# Shaping a minibinder against a DinB-like protein

A tryptophan, with its broad indole ring, was the most distinctive residue of this site on a DinB-like domain-containing protein from Bacillaceae. The site also held phenylalanines, histidines and a helix rich in charged side chains. The binder was a helical miniprotein of 87 residues. All structures and outcomes here came from computational prediction, not measurement, and real binding may differ.

Target sequence: MNQLEESRLMVDWVEQLNEVKEELFFMPIQEGKCSPAEIFAHLTAWDQYTLEQHFESIGEGMVQFDPFPDFDSFNAKAAAQARNGADKSQLIREFMETRLRIIQYVESMPEEKRKQSFWIGSHRFTIESYIEDFLEHDRHHRKQIDKAVGIEEM

Starting binder sequence: MRRKSREEVVREVRASVERLKALALSMSEEERRRAAREAFDEFLDSNDPEAGALYVLLKQGSPEAIAAVTEEEAISRVLALQPFLIQ

This is the structural model for those sequences.
């Protein structure tokens, strides 16, 4: 299965979470951990950042980007947005829309473009390797969420 | 989970990269794929730079690419995984 096919399957899985009870979506997946809501806010914020700051500019030929923002501040802001009045369907919709834009953008690229190097600060990536990291990150959180919400649905 | 400093990441990756290359090179392609998923989960669950470095090596796609990864590149790639750490 190629990267874009796997990424579309992630979107399909996320859509199914509309069936999860609202209160369960906002409960921590485990004591001391984020809720599904906070996880999706985190995923969406980084997807938006990546699309807007990197991928769109790579399409225009840019290869050198500023360093990543402070991770703790960025992640805390995303989590706070989830806690401050977002509802489940909004969080799900925002993730799906953002990820589909990334998929569509990458689908429009020549394969050679996906393998070209770019730098965020001093860190070298290709679009291909960046997406591989996203997919493993998705898989990790999908396992966490399935465990938490699957238990409750039984 | 406590975030590791840049210096801690550098030290732990530097200390382990040659052993991790030997381990990765001993695996089949299918074994590397499974081990990469496990290594990434360990990295996200424990913030262990060694697990991050193993993930980076296992995702190189070929034994030749694994062998070619420099210590500096492994360190850089592990530091670049930091955005994925939450909780």
């Amino acid at each position: 299965m190629n990267q874009l096919e796997e990424s579309r399957l992630m979107v399909d899985w996320v859509e199914q979470l509309n069936e999860v009870k609202e209160e369960l979506f906002f409960m921590p997946i485990q004591e001391g951990k984020c809720s599904p809501a906070e996880i999706f806010a985190h995923l969406t914020a980084w997807d938006q950042y990546t699309l807007e700051q990197h991928f769109e500019s790579i399409g225009e030929g840019m290869v050198q980007f500023d360093p990543f923002p402070d991770f703790d501040s960025f992640n805390a802001k995303a989590a706070a947005q989830a806690r401050n009045g977002a509802d489940k369907s909004q969080l799900i919709r925002e993730f799906m829309e953002t990820r589909l834009r990334i998929i569509q953008y990458v689908e429009s690229m020549p394969e050679e473009k996906r393998k070209q190097s770019f730098w965020i600060g001093s860190h070298r990536f290709t679009i291909e390797s960046y997406i591989e990291d996203f997919l493993e990150h998705d898989r990790h959180h999908r396992k966490q969420i399935d465990k938490a919400v699957g238990i409750e649905e039984m | 989970m406590r975030r590791k400093s840049r210096e801690e990441v550098v030290r732990e990756v530097r200390a382990s990269v040659e052993r991790l290359k030997a381990l990765a090179l001993s695996m089949s392609e299918e074994e590397r794929r499974r081990a990469a998923r496990e290594a990434f989960d360990e990295f996200l669950d424990s913030n262990d730079p060694e697990a991050g470095a193993l993930y980076v090596l296992l995702k190189q796609g070929s034994p030749e690419a694994i062998a070619a990864v420099t210590e500096e590149e492994a360190i850089s790639r592990v530091l670049a995984l930091q955005p994925f750490l939450i909780q």

In the starting model, binder Pro83 rested against that tryptophan, target Trp46, along with target Phe68 and Phe71. Binder Phe84, on the same fifth helix, lay against target Asp133, Phe134 and His137. The binder's second and third helices met the target stretch from Glu132 to Lys143, while Ile86 in its tail reached target His42, Asn75 and His141.

Each mutant was made from the working design, meaning the best binder sequence so far, and compared with it.

## R3Q and F84Y

Together, R3Q and F84Y were predicted to be harmless but brought no gain, so the starting sequence remained the working design. In the binder's opening loop, Gln3 still touched target Phe71 and Asp72 but lacked the charge for arginine's salt bridge to Asp72. Binder Tyr84 reproduced the contacts of phenylalanine, as might be expected when the aromatic ring is preserved.

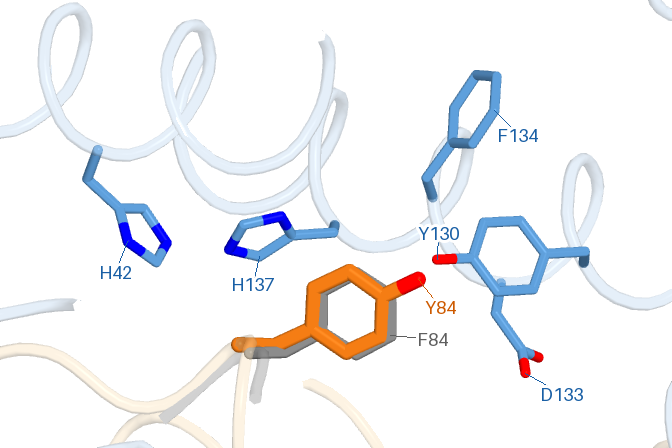
F84Y near target Asp133, Phe134 and His137, with the old side chain gray, the new one orange and target residues blue. Throughout, dashed lines are the polar contacts of just the one model drawn; some don't hold up in repeat predictions, and the text doesn't count them.

## N47V and Q87P

The mutant carrying N47V and Q87P was expected to be a stronger binder and became the working design. The binder's terminal Gln87 had only grazed target Lys33 and Cys34, whereas Pro87 sat against Cys34 and formed a main-chain hydrogen bond with it. Proline's ring restricts the backbone and may have steadied the tail there.

Binder loop position 47 made no lasting target contact before or after, so proline was the likelier contributor, although this pair alone could not separate them. Elsewhere, binder Leu79 left target His123, and binder Phe84 lost its backbone hydrogen bond to target His137.

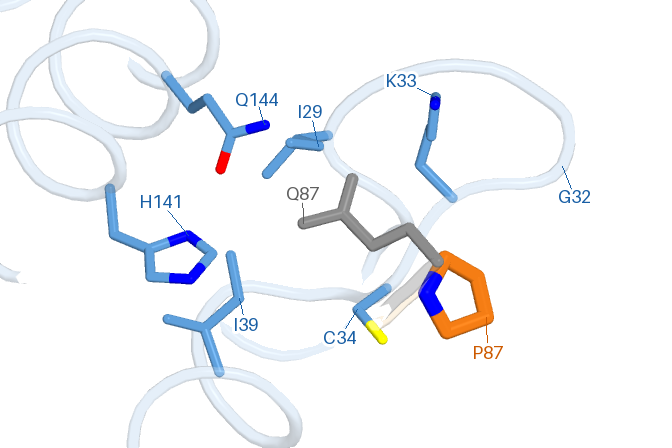
Q87P beside target Gly32, Lys33 and Cys34.

## F84T

The calculation strongly disfavored F84T. On the binder's fifth helix, Phe84 had spanned target Asp133, Phe134 and His137. Of these, Thr84 reached only His137, although it added a backbone hydrogen bond there. A small, branched side chain probably could not cover the surface available to a phenylalanine or tyrosine ring.

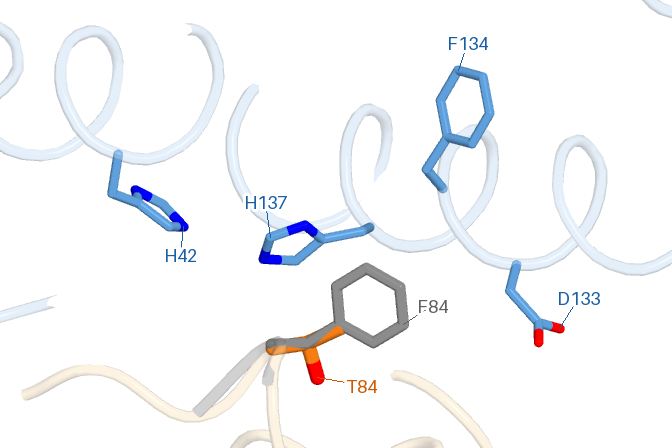
F84T with target His42, Asp133, Phe134 and His137.

## P83I and P87Y

Combining P83I with P87Y was predicted to be very harmful. The binder prolines had engaged separate parts of the target: Trp46, Phe71 and Asn75 for position 83, and Cys34 for position 87. The mutant could not be placed reliably on the target, so its contacts were unknown and the loss could not be assigned to either substitution.

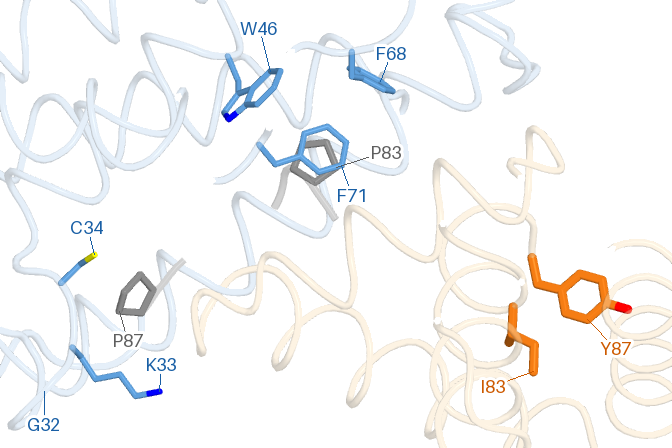
P83I and P87Y laid onto the working design's pose, with target Cys34, Trp46, Phe68 and Phe71.

## P83V

With P83V alone, the mutant was expected to be a much weaker binder. Binder Val83 kept contact with target Phe71 but lost both the packing against target Trp46 and the backbone hydrogen bond to target Asn75. Binder Ile86 also came away from target Cys34, Ile39 and Asn75. Being hydrophobic was apparently not enough at position 83, and a poor fit there seemed to unsettle the neighboring tail.

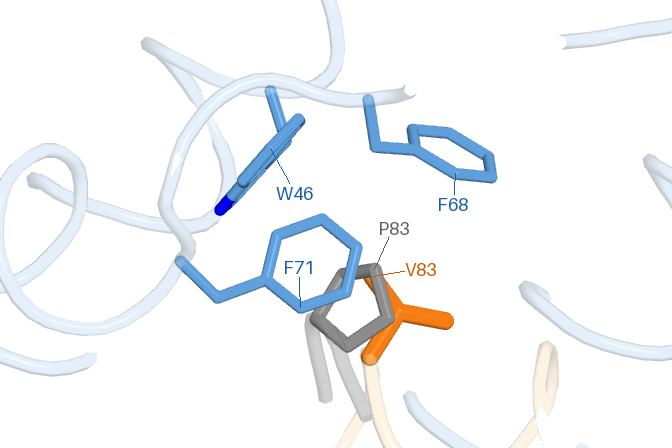
P83V among target Trp46, Phe68 and Phe71.

## P83N

P83N was heavily disfavored by the calculation. No trustworthy bound arrangement emerged, leaving no new contacts to interpret. A short, polar amide may have been a poor partner for the rings of target Trp46 and Phe71, against which the binder's proline had rested.

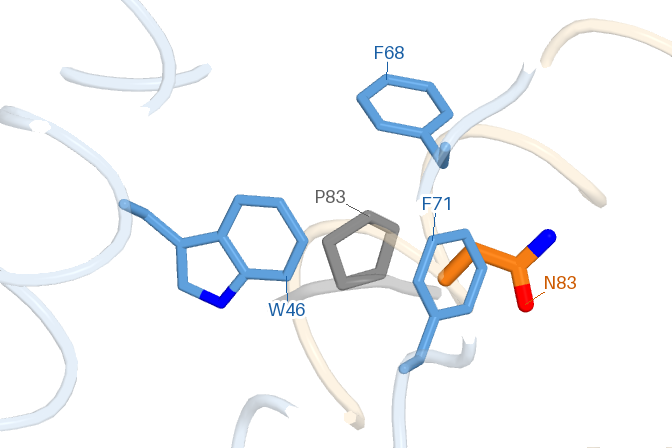
P83N superimposed on the working design's pose, with target Trp46, Phe68 and Phe71.

## P87V

At the binder's terminus, P87V was predicted to be harmful. Val87 merely brushed the target loop from Gly32 to Cys34, without proline's main-chain hydrogen bond, and binder Ile86 lost contact with target Asn75. Because binder Val47 was still present, this mutant showed that Pro87 contributed to the prediction in its own right.

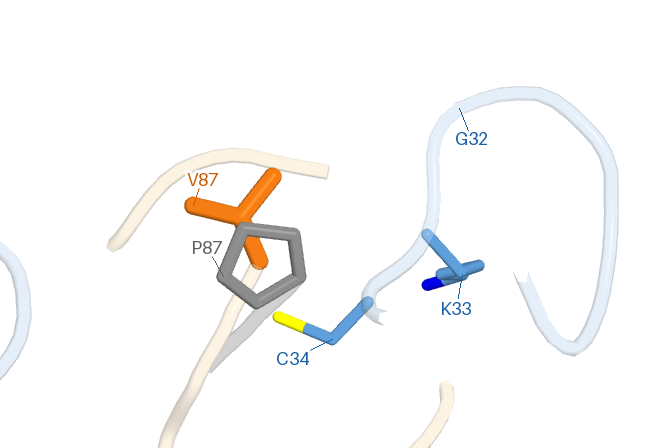
P87V next to target Gly32, Lys33 and Cys34.

## P87E

A weaker binder was expected from P87E. Binder Glu87 made only glancing contact with target Lys33 and Cys34, and no salt bridge to the lysine replaced proline's hold on Cys34. Binder Ile86 also lost target Ile39. An opposite charge nearby does not guarantee an ion pair, especially at a mobile chain end.

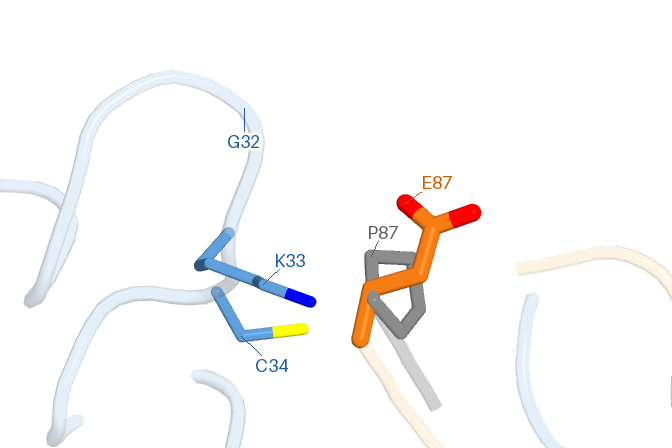
P87E by the target loop of Gly32, Lys33 and Cys34.

## D41S

D41S, on the binder's second helix, was disfavored by the calculation. Asp41 had formed salt bridges with target Arg139 and Lys143 and a hydrogen bond with target His140. Serine preserved only the hydrogen bond, which suggested that the negative charge mattered beside this basic patch. Binder Arg37 also lost its backbone hydrogen bond to target Arg139.

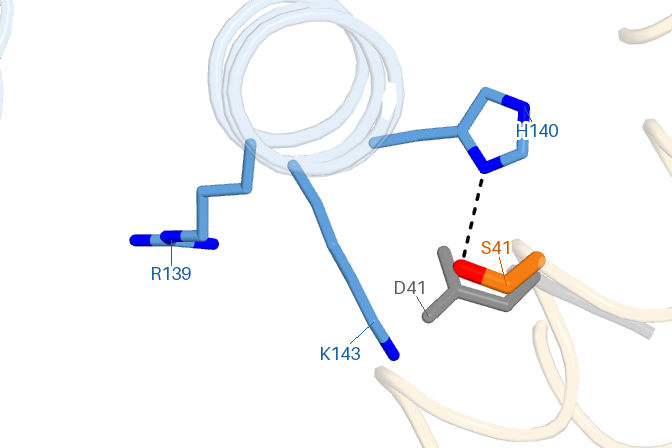
D41S facing target Arg139, His140 and Lys143.

## L44S and P87R

L44S together with P87R was expected to give a far weaker binder. On the binder's second helix, Ser44 still touched target His140, though serine offers much less nonpolar surface than leucine. Binder Arg87 only skimmed target Lys33 and Cys34, and binder Leu85 lost its backbone hydrogen bond to target Asn75. Both substitutions may have contributed, since the drop exceeded those for P87V or P87E, but L44S was never tested alone.

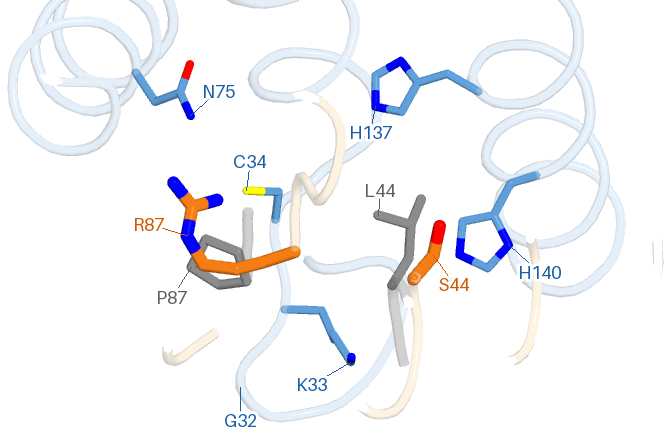
L44S and P87R with target Lys33, Cys34, Asn75 and His140.

## R77M

R77M was predicted to be harmless, with no advantage, and was not kept. On the binder's fifth helix, Arg77 had scarcely reached target Arg124, Ser129 and Asp133, and methionine found no steady partner, so there was probably little to lose. Binder Lys59 meanwhile exchanged salt bridges with target Glu132 and Glu136 for bonds to target Asp133 and the Ser129 backbone.

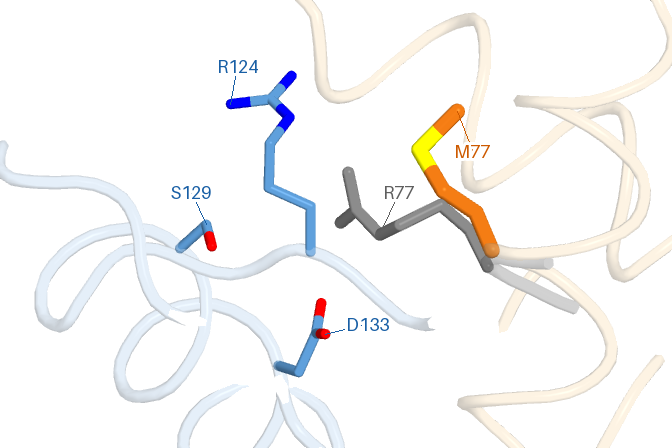
R77M near target Arg124, Ser129 and Asp133.

## Y55N

The calculation disfavored Y55N. From the binder's third helix, Tyr55 had leaned on target Glu136 while hydrogen bonding to target Asp133. The shorter asparagine bonded to Glu136 instead, and binder Arg37 and Asp41 lost polar bonds to target Arg139. Tyrosine probably suited this spot because it combined a packing surface with a long reach.

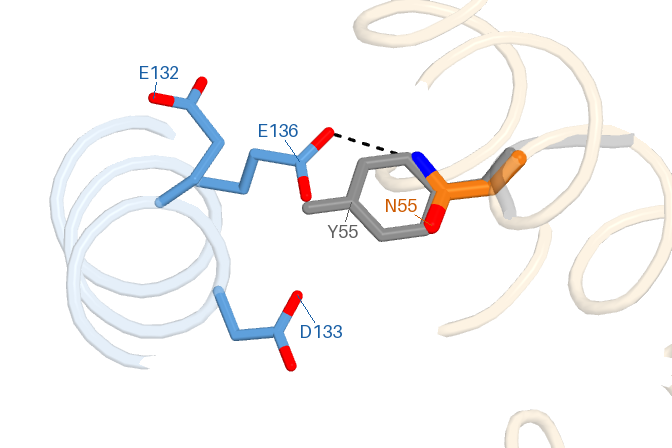
Y55N alongside target Glu132, Asp133 and Glu136.

## R77H

R77H was predicted to be helpful and joined the working design. Where arginine had made only marginal contact, binder His77 hydrogen bonded to target Asp133, and binder Leu81 settled against the same aspartate. Binder Lys59 also gained bonds to target Asp133 and Ser129, but it had done so with R77M to no benefit. The likelier explanation was therefore the compact imidazole ring, which placed a hydrogen bond donor where neither arginine nor methionine had.

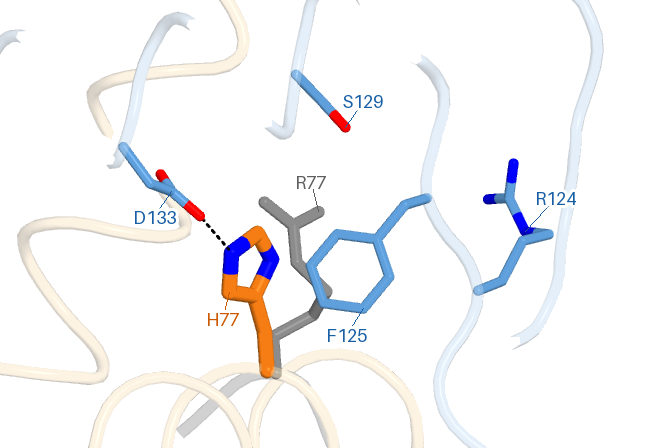
R77H with target Arg124, Phe125, Ser129 and Asp133.

## A80T and P83N

The pair A80T and P83N was strongly disfavored by the calculation. Binder Ala80 had rested on target His123; threonine added a hydrogen bond to it and reached target Phe68 and Phe71. Binder Asn83, however, kept Phe71 while losing target Trp46 and Asn75. The whole binder shifted, breaking the hydrogen bonds from its Asp41 to target His140 and from its His77 to target Asp133. Since P83N had fared very poorly alone, the effect of threonine remained unclear.

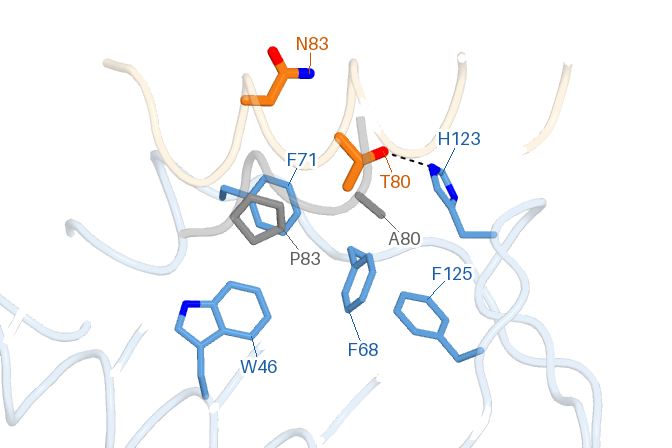
A80T and P83N among target Trp46, Phe68, Phe71 and His123.

## A80G and P87I

A much weaker binder was expected when A80G accompanied P87I. Lacking alanine's methyl group, binder Gly80 hardly met target His123, and glycine may also have loosened the fifth helix. Binder Ile87 lost proline's bond to target Cys34. The salt bridge from binder Glu73 to target Arg124 disappeared, as did the backbone hydrogen bond from binder Pro83 to target Asn75. Each substitution's share could not be determined.

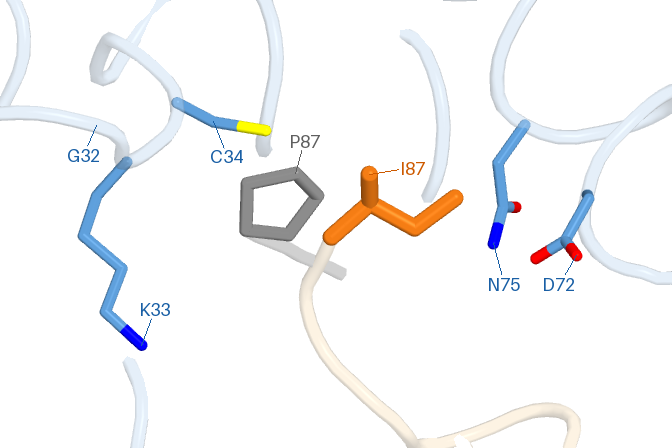
P87I near target Lys33, Cys34, Asp72 and Asn75.

## K59L and L81R

K59L with L81R was predicted to be very harmful. On the binder's third helix, Leu59 touched target Glu132 and Asp133 but could not replace lysine's salt bridges to them or its hydrogen bond to target Ser129. On the fifth helix, binder Arg81 formed a salt bridge with Asp133, where leucine had packed. The binder moved, and its His77 lost the bond to Asp133 while its Ala80 left target His123. The positive charge apparently could not simply be relocated, although neither substitution was tested separately.

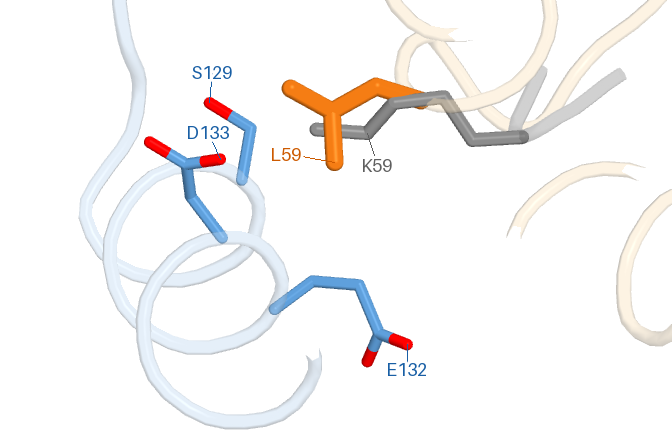
K59L opposite target Ser129, Glu132 and Asp133.

## P83R

The calculation favored P83R, and this mutant became the working design. Binder Arg83 preserved proline's contacts with target Trp46, Phe71 and Asn75, while adding packing against target Phe68 and a backbone hydrogen bond to Trp46. Binder His77 also gained contact with target Phe125. No salt bridge appeared at position 83. Arginine's long chain and flat guanidinium group can lie along aromatic rings, which may explain why it suited a site that the shorter valine and asparagine did not.

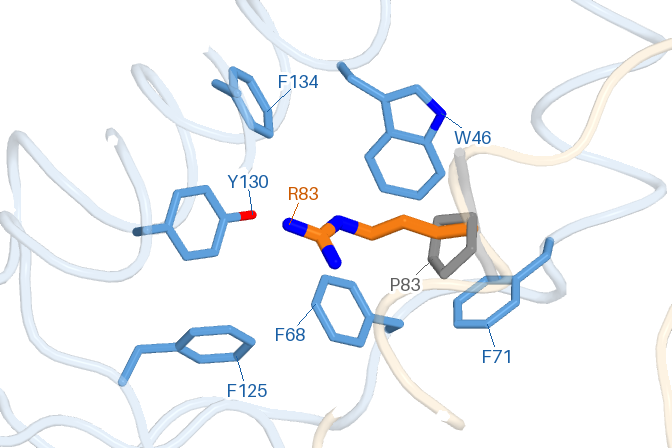
P83R among target Trp46, Phe68, Phe71 and Phe125.

## L85F

L85F was predicted to be harmless but no improvement, and leucine was retained. In the binder's tail, both Leu85 and Phe85 engaged target Asn75 through a backbone hydrogen bond, which probably explained why the side chain mattered little. A salt bridge gained between binder Lys59 and target Glu132 brought no evident benefit.

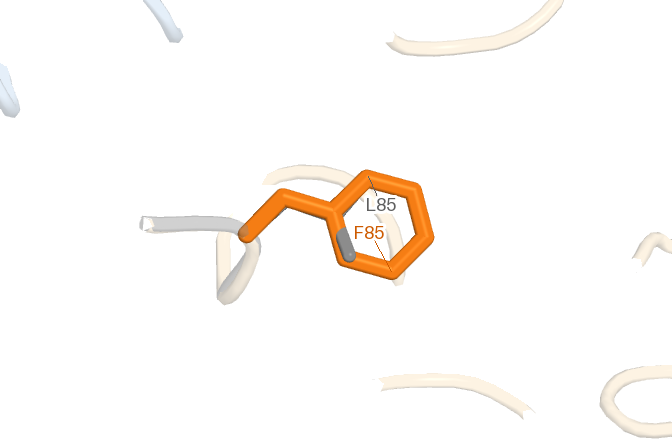
L85F, with no target residue close enough to be drawn.

## The design with N47V, R77H, P83R and Q87P

The best design overall was the one reached with P83R, which also carried N47V, Q87P and R77H. It was expected to be a far stronger binder than the starting sequence, and its interface was predicted with confidence.

Final binder sequence: MRRKSREEVVREVRASVERLKALALSMSEEERRRAAREAFDEFLDSVDPEAGALYVLLKQGSPEAIAAVTEEEAISHVLALQRFLIP

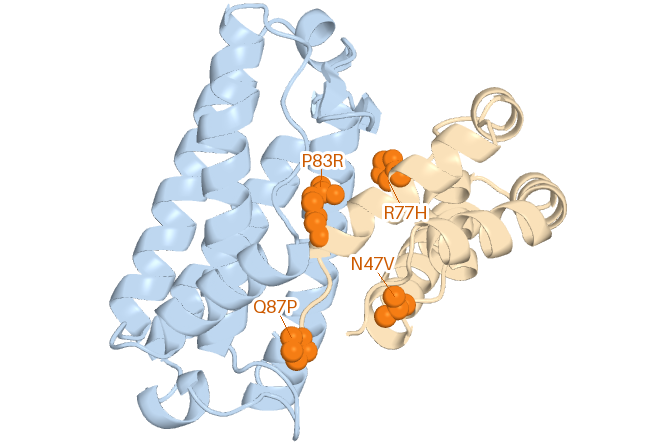
The whole final complex, with the target pale blue, the binder pale orange and the side chains that differ from the start as orange spheres.

## What the predictions favored against this target

At target Trp46, Phe68 and Phe71, the predictions favored broad contact from binder position 83. Arginine did best and proline next, while valine and asparagine were strongly disfavored. Binder position 84 called for an aromatic ring across target Asp133, Phe134 and His137. In the binder's tail, proline was preferred at position 87, against target Cys34, whereas position 85 accepted either leucine or phenylalanine.

Along the target's charged helix, the predictions favored well-placed polar partners. Binder Asp41 complemented target Arg139 and Lys143, while binder Tyr55, Lys59 and His77 converged on target Asp133. Keeping binder Leu44, Lys59, Ala80 and Leu81 also looked prudent, though that evidence came only from paired substitutions.

The changes to avoid, by these predictions, were shrinking the binder's aromatic residues at 55 and 84, removing the charge at 41, replacing the terminal proline, and giving position 83 a side chain that lost contact with target Trp46.